Editing a minibinder against phosphopantetheine adenylyltransferase

The target, phosphopantetheine adenylyltransferase from Rhodospirillum rubrum: MMPTERIAVYPGTFDPVTNGHLDIISRAARLVDRLTVGVAVNAGKGPLFSLEERVEMVRVAVDKLPTNGATITVVPFANLLMDFACAQGASMIFRGLRAISDFEYEFQMCGMNSRLNSKVETVFLMASERSQFISSRFVKEIGRLGGDIGGFVPAHVRDRLLDRFEEDAESA

The starting binder, a 70-residue miniprotein: GRYRLKTLRVVYEDREYRIPDLDVDEILMIVYSPSRGTLSLAYYDIAGRLIQATLDLETGEVTRERFGTR

The site combined a short strand of the target, Glu121 to Met126, with a neighbouring helical surface that included Ile100, Phe103, Glu104, Phe107 and Ser114. The binder's third strand ran alongside the target strand, with backbone hydrogen bonds from binder Ile30 to target Phe124 and from binder Tyr32 to target Thr122. The binder's first strand lay against the helical surface.

All structures and outcomes here come from computation, and no affinity was measured. Each variant was built from the best design so far, called the reference, and compared with it. Edits were always made in the binder.

1. With valine 24 changed to alanine, binding to the target was expected to stay level with the reference. This loop position made no steady contact with the target as either residue. Trimming the side chain therefore removed nothing from the interface, which probably explains the indifference. The starting design remained the reference.

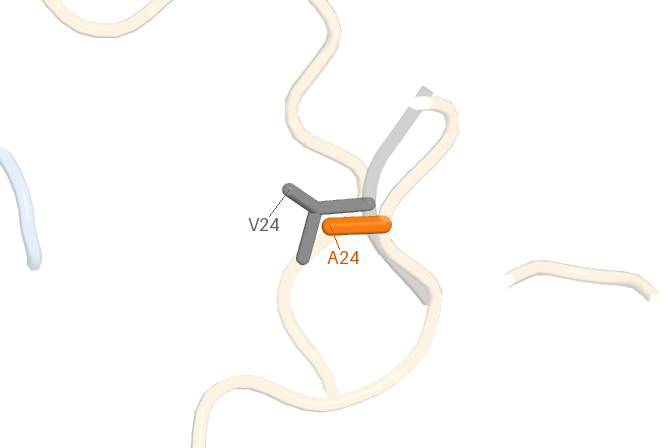
Valine 24 to alanine, with the old side chain in gray and the new one in orange; target residues, blue in these close-ups, are too distant to appear here. Throughout, dashed lines are the polar contacts of just the one model drawn; the text goes by what most predictions agree on, which may be fewer bonds.

2. Carrying glutamate 13 to aspartate, the binder was predicted to attach about as firmly as before. Glu13, in a loop, had only grazed target Arg115, whereas the shorter Asp13 formed a salt bridge with it. An exposed charge pair has to compete with water, and it may return little more than it costs to form. The edit was not kept.

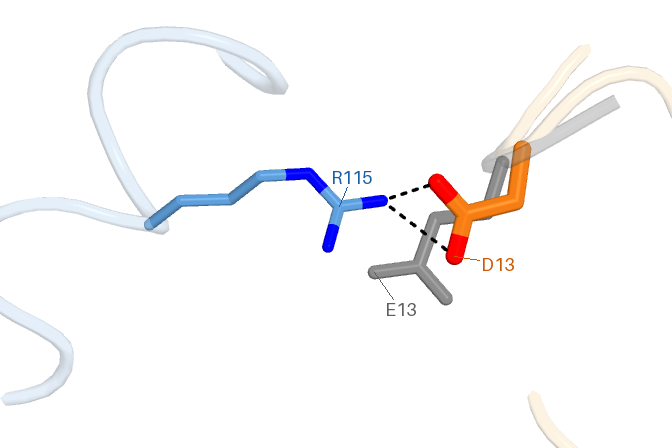
Glutamate 13 to aspartate, with target Arg115.

3. According to the structural model, serine 33 to lysine decreased binding. Ser33, on the third strand, had both packed against target Glu121 and hydrogen-bonded to it. Lys33 kept only the packing, and the salt bridge from binder Arg36 to Glu121 disappeared too. Lysine might seem a natural partner for glutamate, but a short hydroxyl group apparently suited this spacing better than a long, flexible chain. Serine stayed.

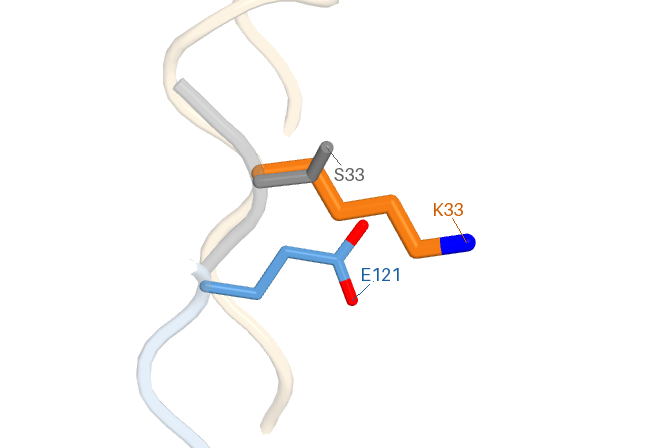
Serine 33 to lysine, with target Glu121.

4. Once serine 35 was changed to alanine, binding was expected to increase. Both residues made the same hydrogen bond from the binder's loop backbone to the backbone of target Ser118, an interaction that needs no side-chain hydroxyl. Alanine may have favored the loop's bound shape, but the contacts did not explain the gain. This variant became the reference.

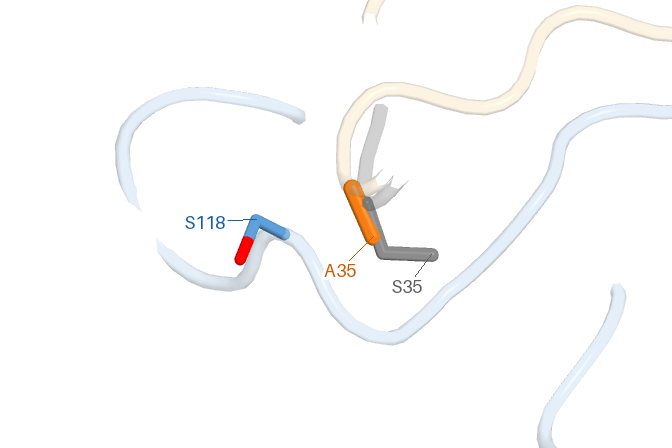
Serine 35 to alanine, with target Ser118.

5. Carrying both arginine 4 to asparagine and serine 40 to threonine, the binder was predicted to hold the target more firmly. Neither position, one in the N-terminal loop and the other on the fourth strand, had a steady target contact before or after. Binder Tyr3, however, now packed against target Met126. The first edit could have repositioned that loop, and threonine generally suits strands well, but the two effects could not be separated. Both edits were carried forward.

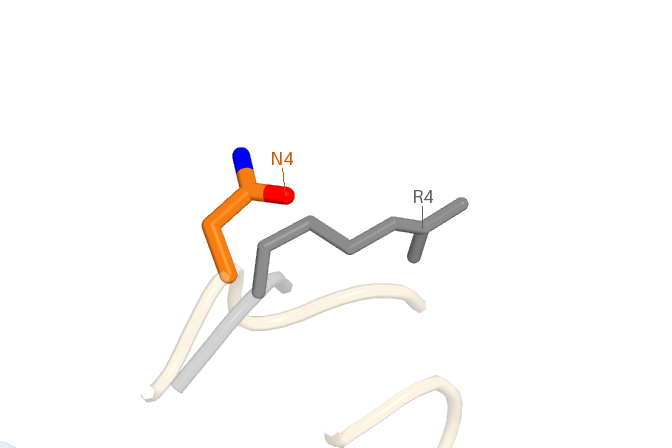
Arginine 4 to asparagine, with no target residue near enough to be drawn.

6. In the structural model, isoleucine 27 to phenylalanine weakened binding. Ile27, on the third strand, had rested against target Ile100 and Met126, and Phe27 reached the same partners. Since both side chains are hydrophobic, the likely difference was shape, with a broad, flat ring fitting these aliphatic neighbours less well than a compact branched chain. Isoleucine was retained.

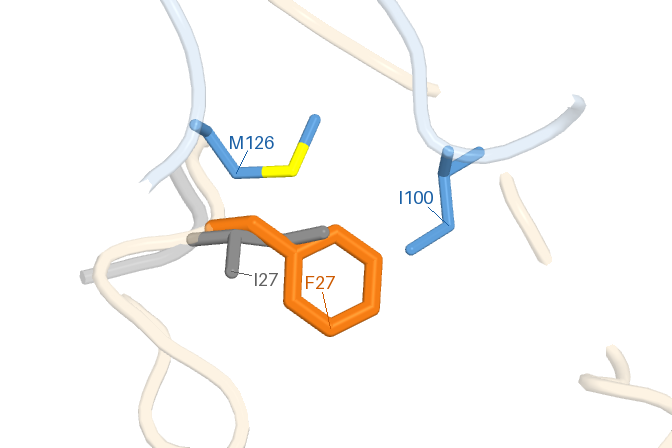
Isoleucine 27 to phenylalanine, with target Ile100 and Met126.

7. With valine 31 changed to phenylalanine, binding was expected to fall far below that of the reference. Each residue packed against target Val123, so the identity of the partner did not account for the drop. Position 31 lay between binder Ile30 and Tyr32, whose backbones paired with the target strand. A bulky ring there plausibly strained that close approach, whereas valine is small and well suited to strands. The variant was discarded.

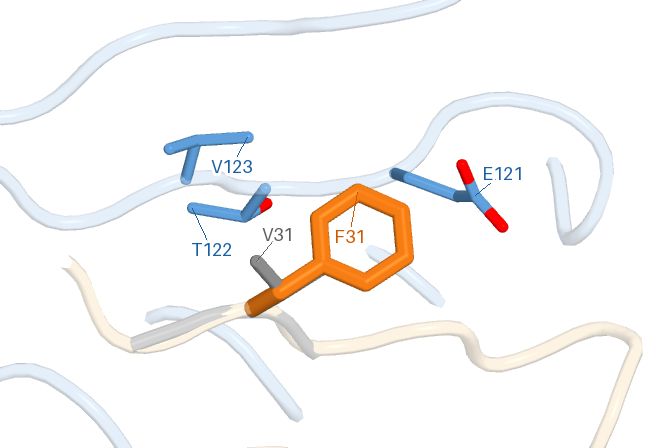
Valine 31 to phenylalanine, with target Glu121, Thr122 and Val123.

8. Carrying leucine 5 to phenylalanine, the binder was predicted to attach less firmly. Leu5, in the N-terminal loop, had packed on target Ile100, and Phe5 did the same without finding another partner. Taken with the result at position 27, this suggested that the surface around Ile100 preferred aliphatic side chains to larger aromatic ones. The reference kept its leucine.

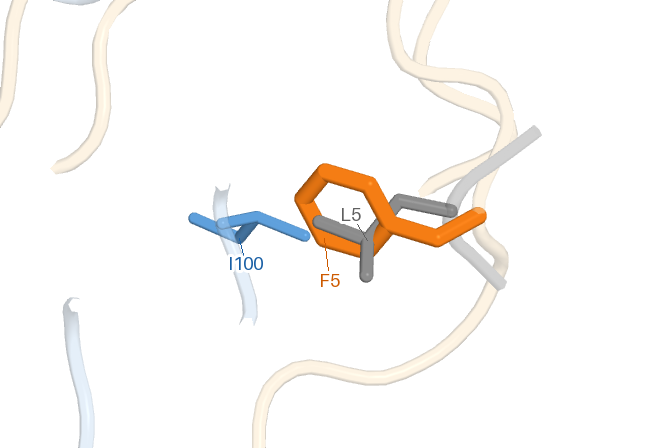
Leucine 5 to phenylalanine, with target Ile100.

9. According to the model, lysine 6 to arginine left binding essentially unaffected. Neither side chain made steady contact with the target from this loop position. The exchange also preserved the positive charge, so there was little for the target to distinguish. The edit was not adopted.

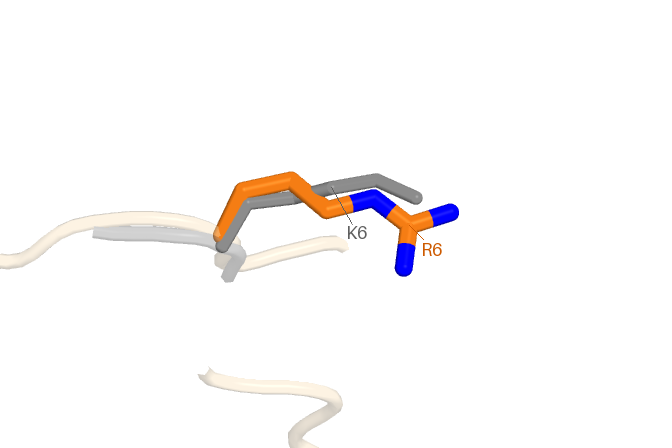
Lysine 6 to arginine, with no target residue close enough to show.

10. Once glutamine 52 was changed to lysine, binding was expected to rise. Position 52, on the fifth strand, had no steady contact with the target in either form, and the packing of binder Tyr3 on target Met126 was actually lost. The added positive charge might have acted at a distance or within the binder, but the contacts offered no explanation. Lys52 became part of the reference.

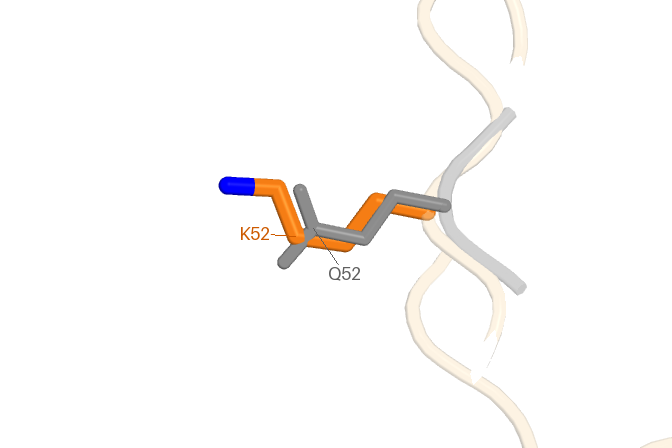
Glutamine 52 to lysine, with no target residue within drawing range.

11. With tyrosine 32 changed to threonine, the binder was predicted to grip the target less firmly. Tyr32 had reached from the third strand to target Phe107, Cys110 and Ser114, and had hydrogen-bonded to Ser114. Thr32 kept the Phe107 contact and the backbone pairing with target Thr122, and it added packing on Phe124 and a hydrogen bond to the Thr122 backbone, but it lost Cys110 and Ser114. Elsewhere, binder Tyr12 and Pro34 picked up target Met112, while Pro34 left Ser114 and binder Leu57 left Phe107. The new contacts apparently could not replace a long aromatic side chain spanning the gap to the helix. Tyrosine stayed.

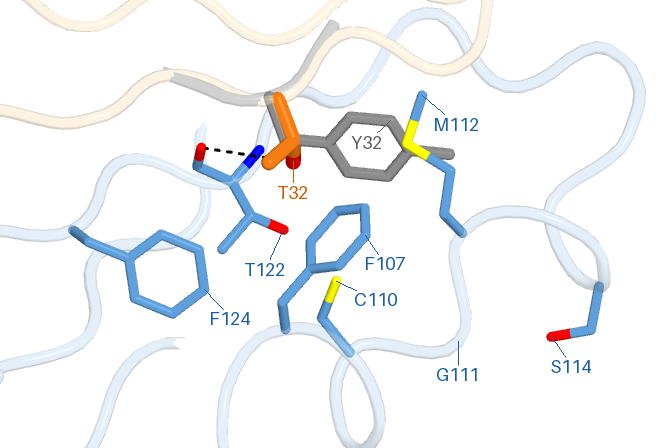
Tyrosine 32 to threonine, with nearby target residues including Phe107, Cys110, Ser114, Thr122 and Phe124.

12. In the structural model, arginine 9 to valine together with leucine 39 to glutamate sharply decreased binding. Arg9, on the first strand, had formed a salt bridge with target Glu104, and Leu39, on the fourth, had packed on target Phe103 and Phe107. The variant could not be placed reliably on the target, so its contacts were unknown. Removing a charge pair and pressing a carboxylate against aromatic rings could each be costly, and this variant could not tell them apart. Neither edit was kept.

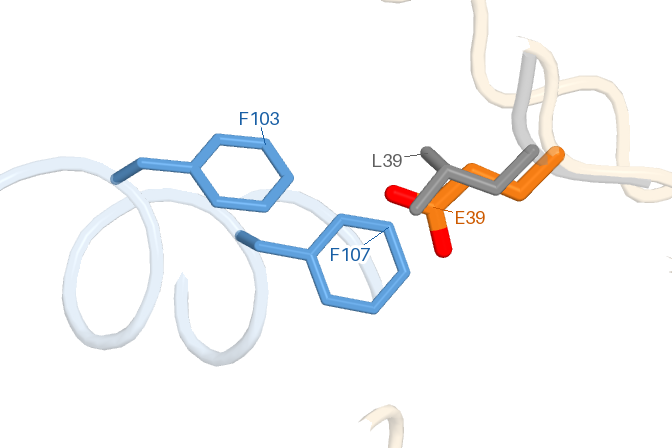
Leucine 39 to glutamate, with target Phe103 and Phe107.

13. With valine 11 changed to arginine, binding was expected to remain about level. In the reference, Val11 on the first strand packed against target Glu104. Arg11 preserved that packing and added a salt bridge to the same residue. Binder Arg9 had already been paired with Glu104, so another positive partner may have had little to add. The reference was unchanged.

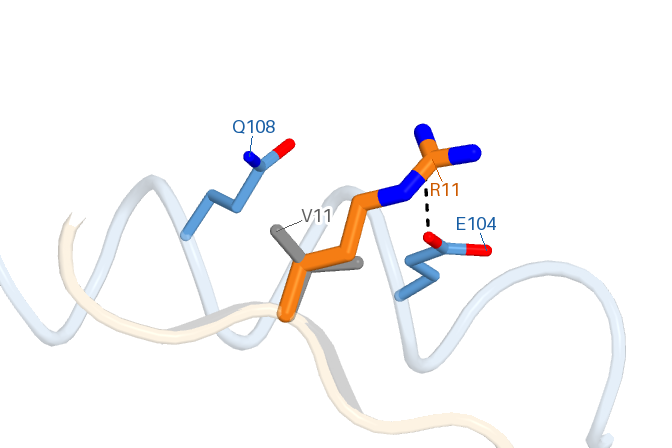
Valine 11 to arginine, with target Glu104 and Gln108.

14. Carrying arginine 36 to methionine, the binder was predicted to attach with roughly equal firmness. The salt bridge from this loop position to target Glu121 was lost, Met36 found no steady partner, and binder Tyr3 regained target Met126. Either the bridge was worth little or its loss was offset. This also hinted that the cost of lysine at position 33 lay more in that position's own fit than in displacing Arg36. The edit was left behind.

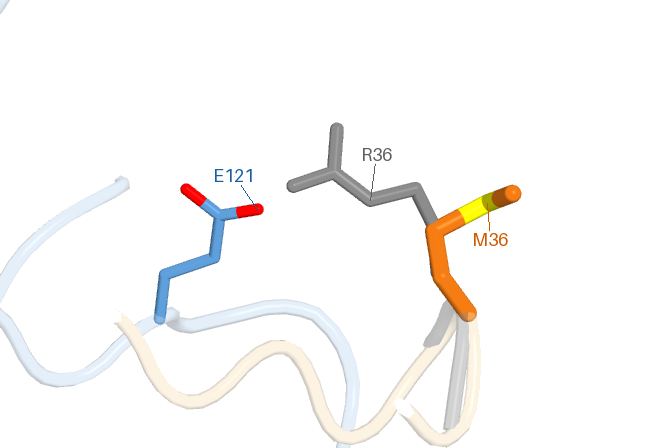
Arginine 36 to methionine, with target Glu121.

15. According to the model, methionine 29 to aspartate greatly decreased binding. Met29, on the third strand, had been nestled against target Leu31, Val123 and Leu125. With Asp29, no dependable arrangement of the complex emerged. A short, charged side chain would leave this hydrophobic patch poorly covered and would have to shed water without an opposite charge to meet it, which probably explains the large loss. Methionine was retained.

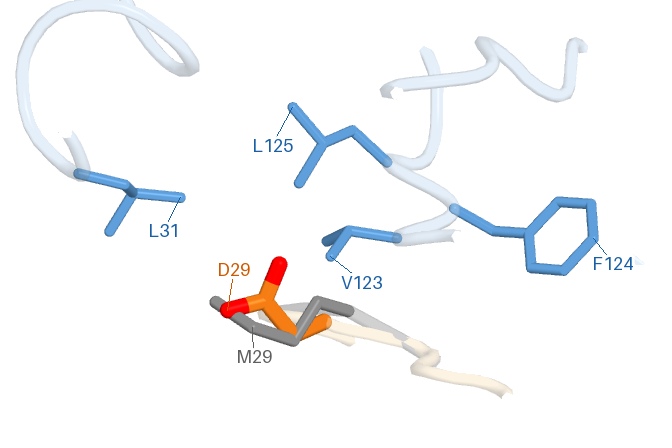
Methionine 29 to aspartate, laid onto the earlier design's pose, with target Leu31, Val123, Phe124 and Leu125.

16. Once valine 11 to proline and glutamate 16 to valine were made together, binding was expected to increase. Val11 had packed on target Glu104, and Pro11 packed on both Glu104 and Gln108. Position 16, on the second strand, had no steady target contact either way. Binder Arg9 gained packing on Glu104 and Tyr3 returned to target Met126, while Leu57 lost target Phe107. Proline may have fixed the backbone in a useful shape, or valine may have steadied its strand, but neither edit was tested alone. Both were kept.

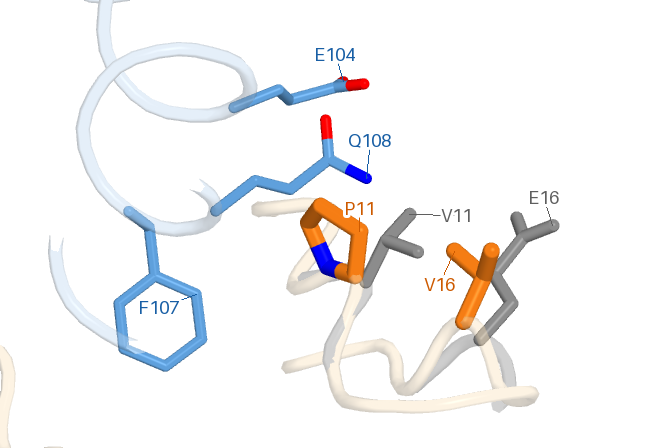
Valine 11 to proline and glutamate 16 to valine, with target Glu104, Phe107 and Gln108.

This last variant was the best design overall, with a confidently modelled interface and predicted binding far better than at the start. It differed from the starting binder by Asn4, Pro11, Val16, Ala35, Thr40 and Lys52.

The final binder: GRYNLKTLRVPYEDRVYRIPDLDVDEILMIVYSPARGTLTLAYYDIAGRLIKATLDLETGEVTRERFGTR

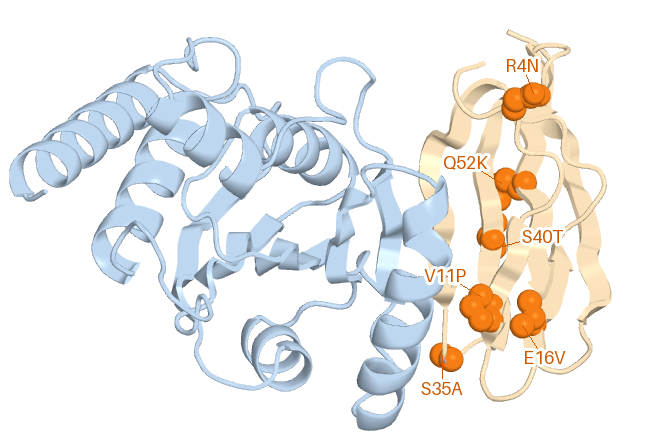
The whole final complex, with the target in pale blue, the binder in pale orange and the side chains that differ from the start as orange spheres.

For this target, the predictions favored a binder strand paired with target Thr122 and Phe124 and lined with closely fitting side chains. That meant hydrophobic Met29 against target Leu31 and Val123, small Val31 against Val123, aromatic Tyr32 reaching Phe107, Cys110 and Ser114, and short, polar Ser33 at Glu121. Aliphatic residues at binder positions 5 and 27 suited target Ile100. Binder Leu8, Val10, Tyr12, Ile30 and Leu39 covered target Phe103 and Phe107, and Arg9 paired with Glu104, although none of these was tested on its own.

The predictions disfavored phenylalanine at binder positions 5, 27 and 31, aspartate at 29, threonine at 32, lysine at 33, and valine at 9 combined with glutamate at 39. Extra salt bridges brought no clear benefit. The predicted gains came from leaving the hydrophobic centre intact and editing around it, with alanine at 35, lysine at 52, and the paired edits at 4 and 40 and at 11 and 16.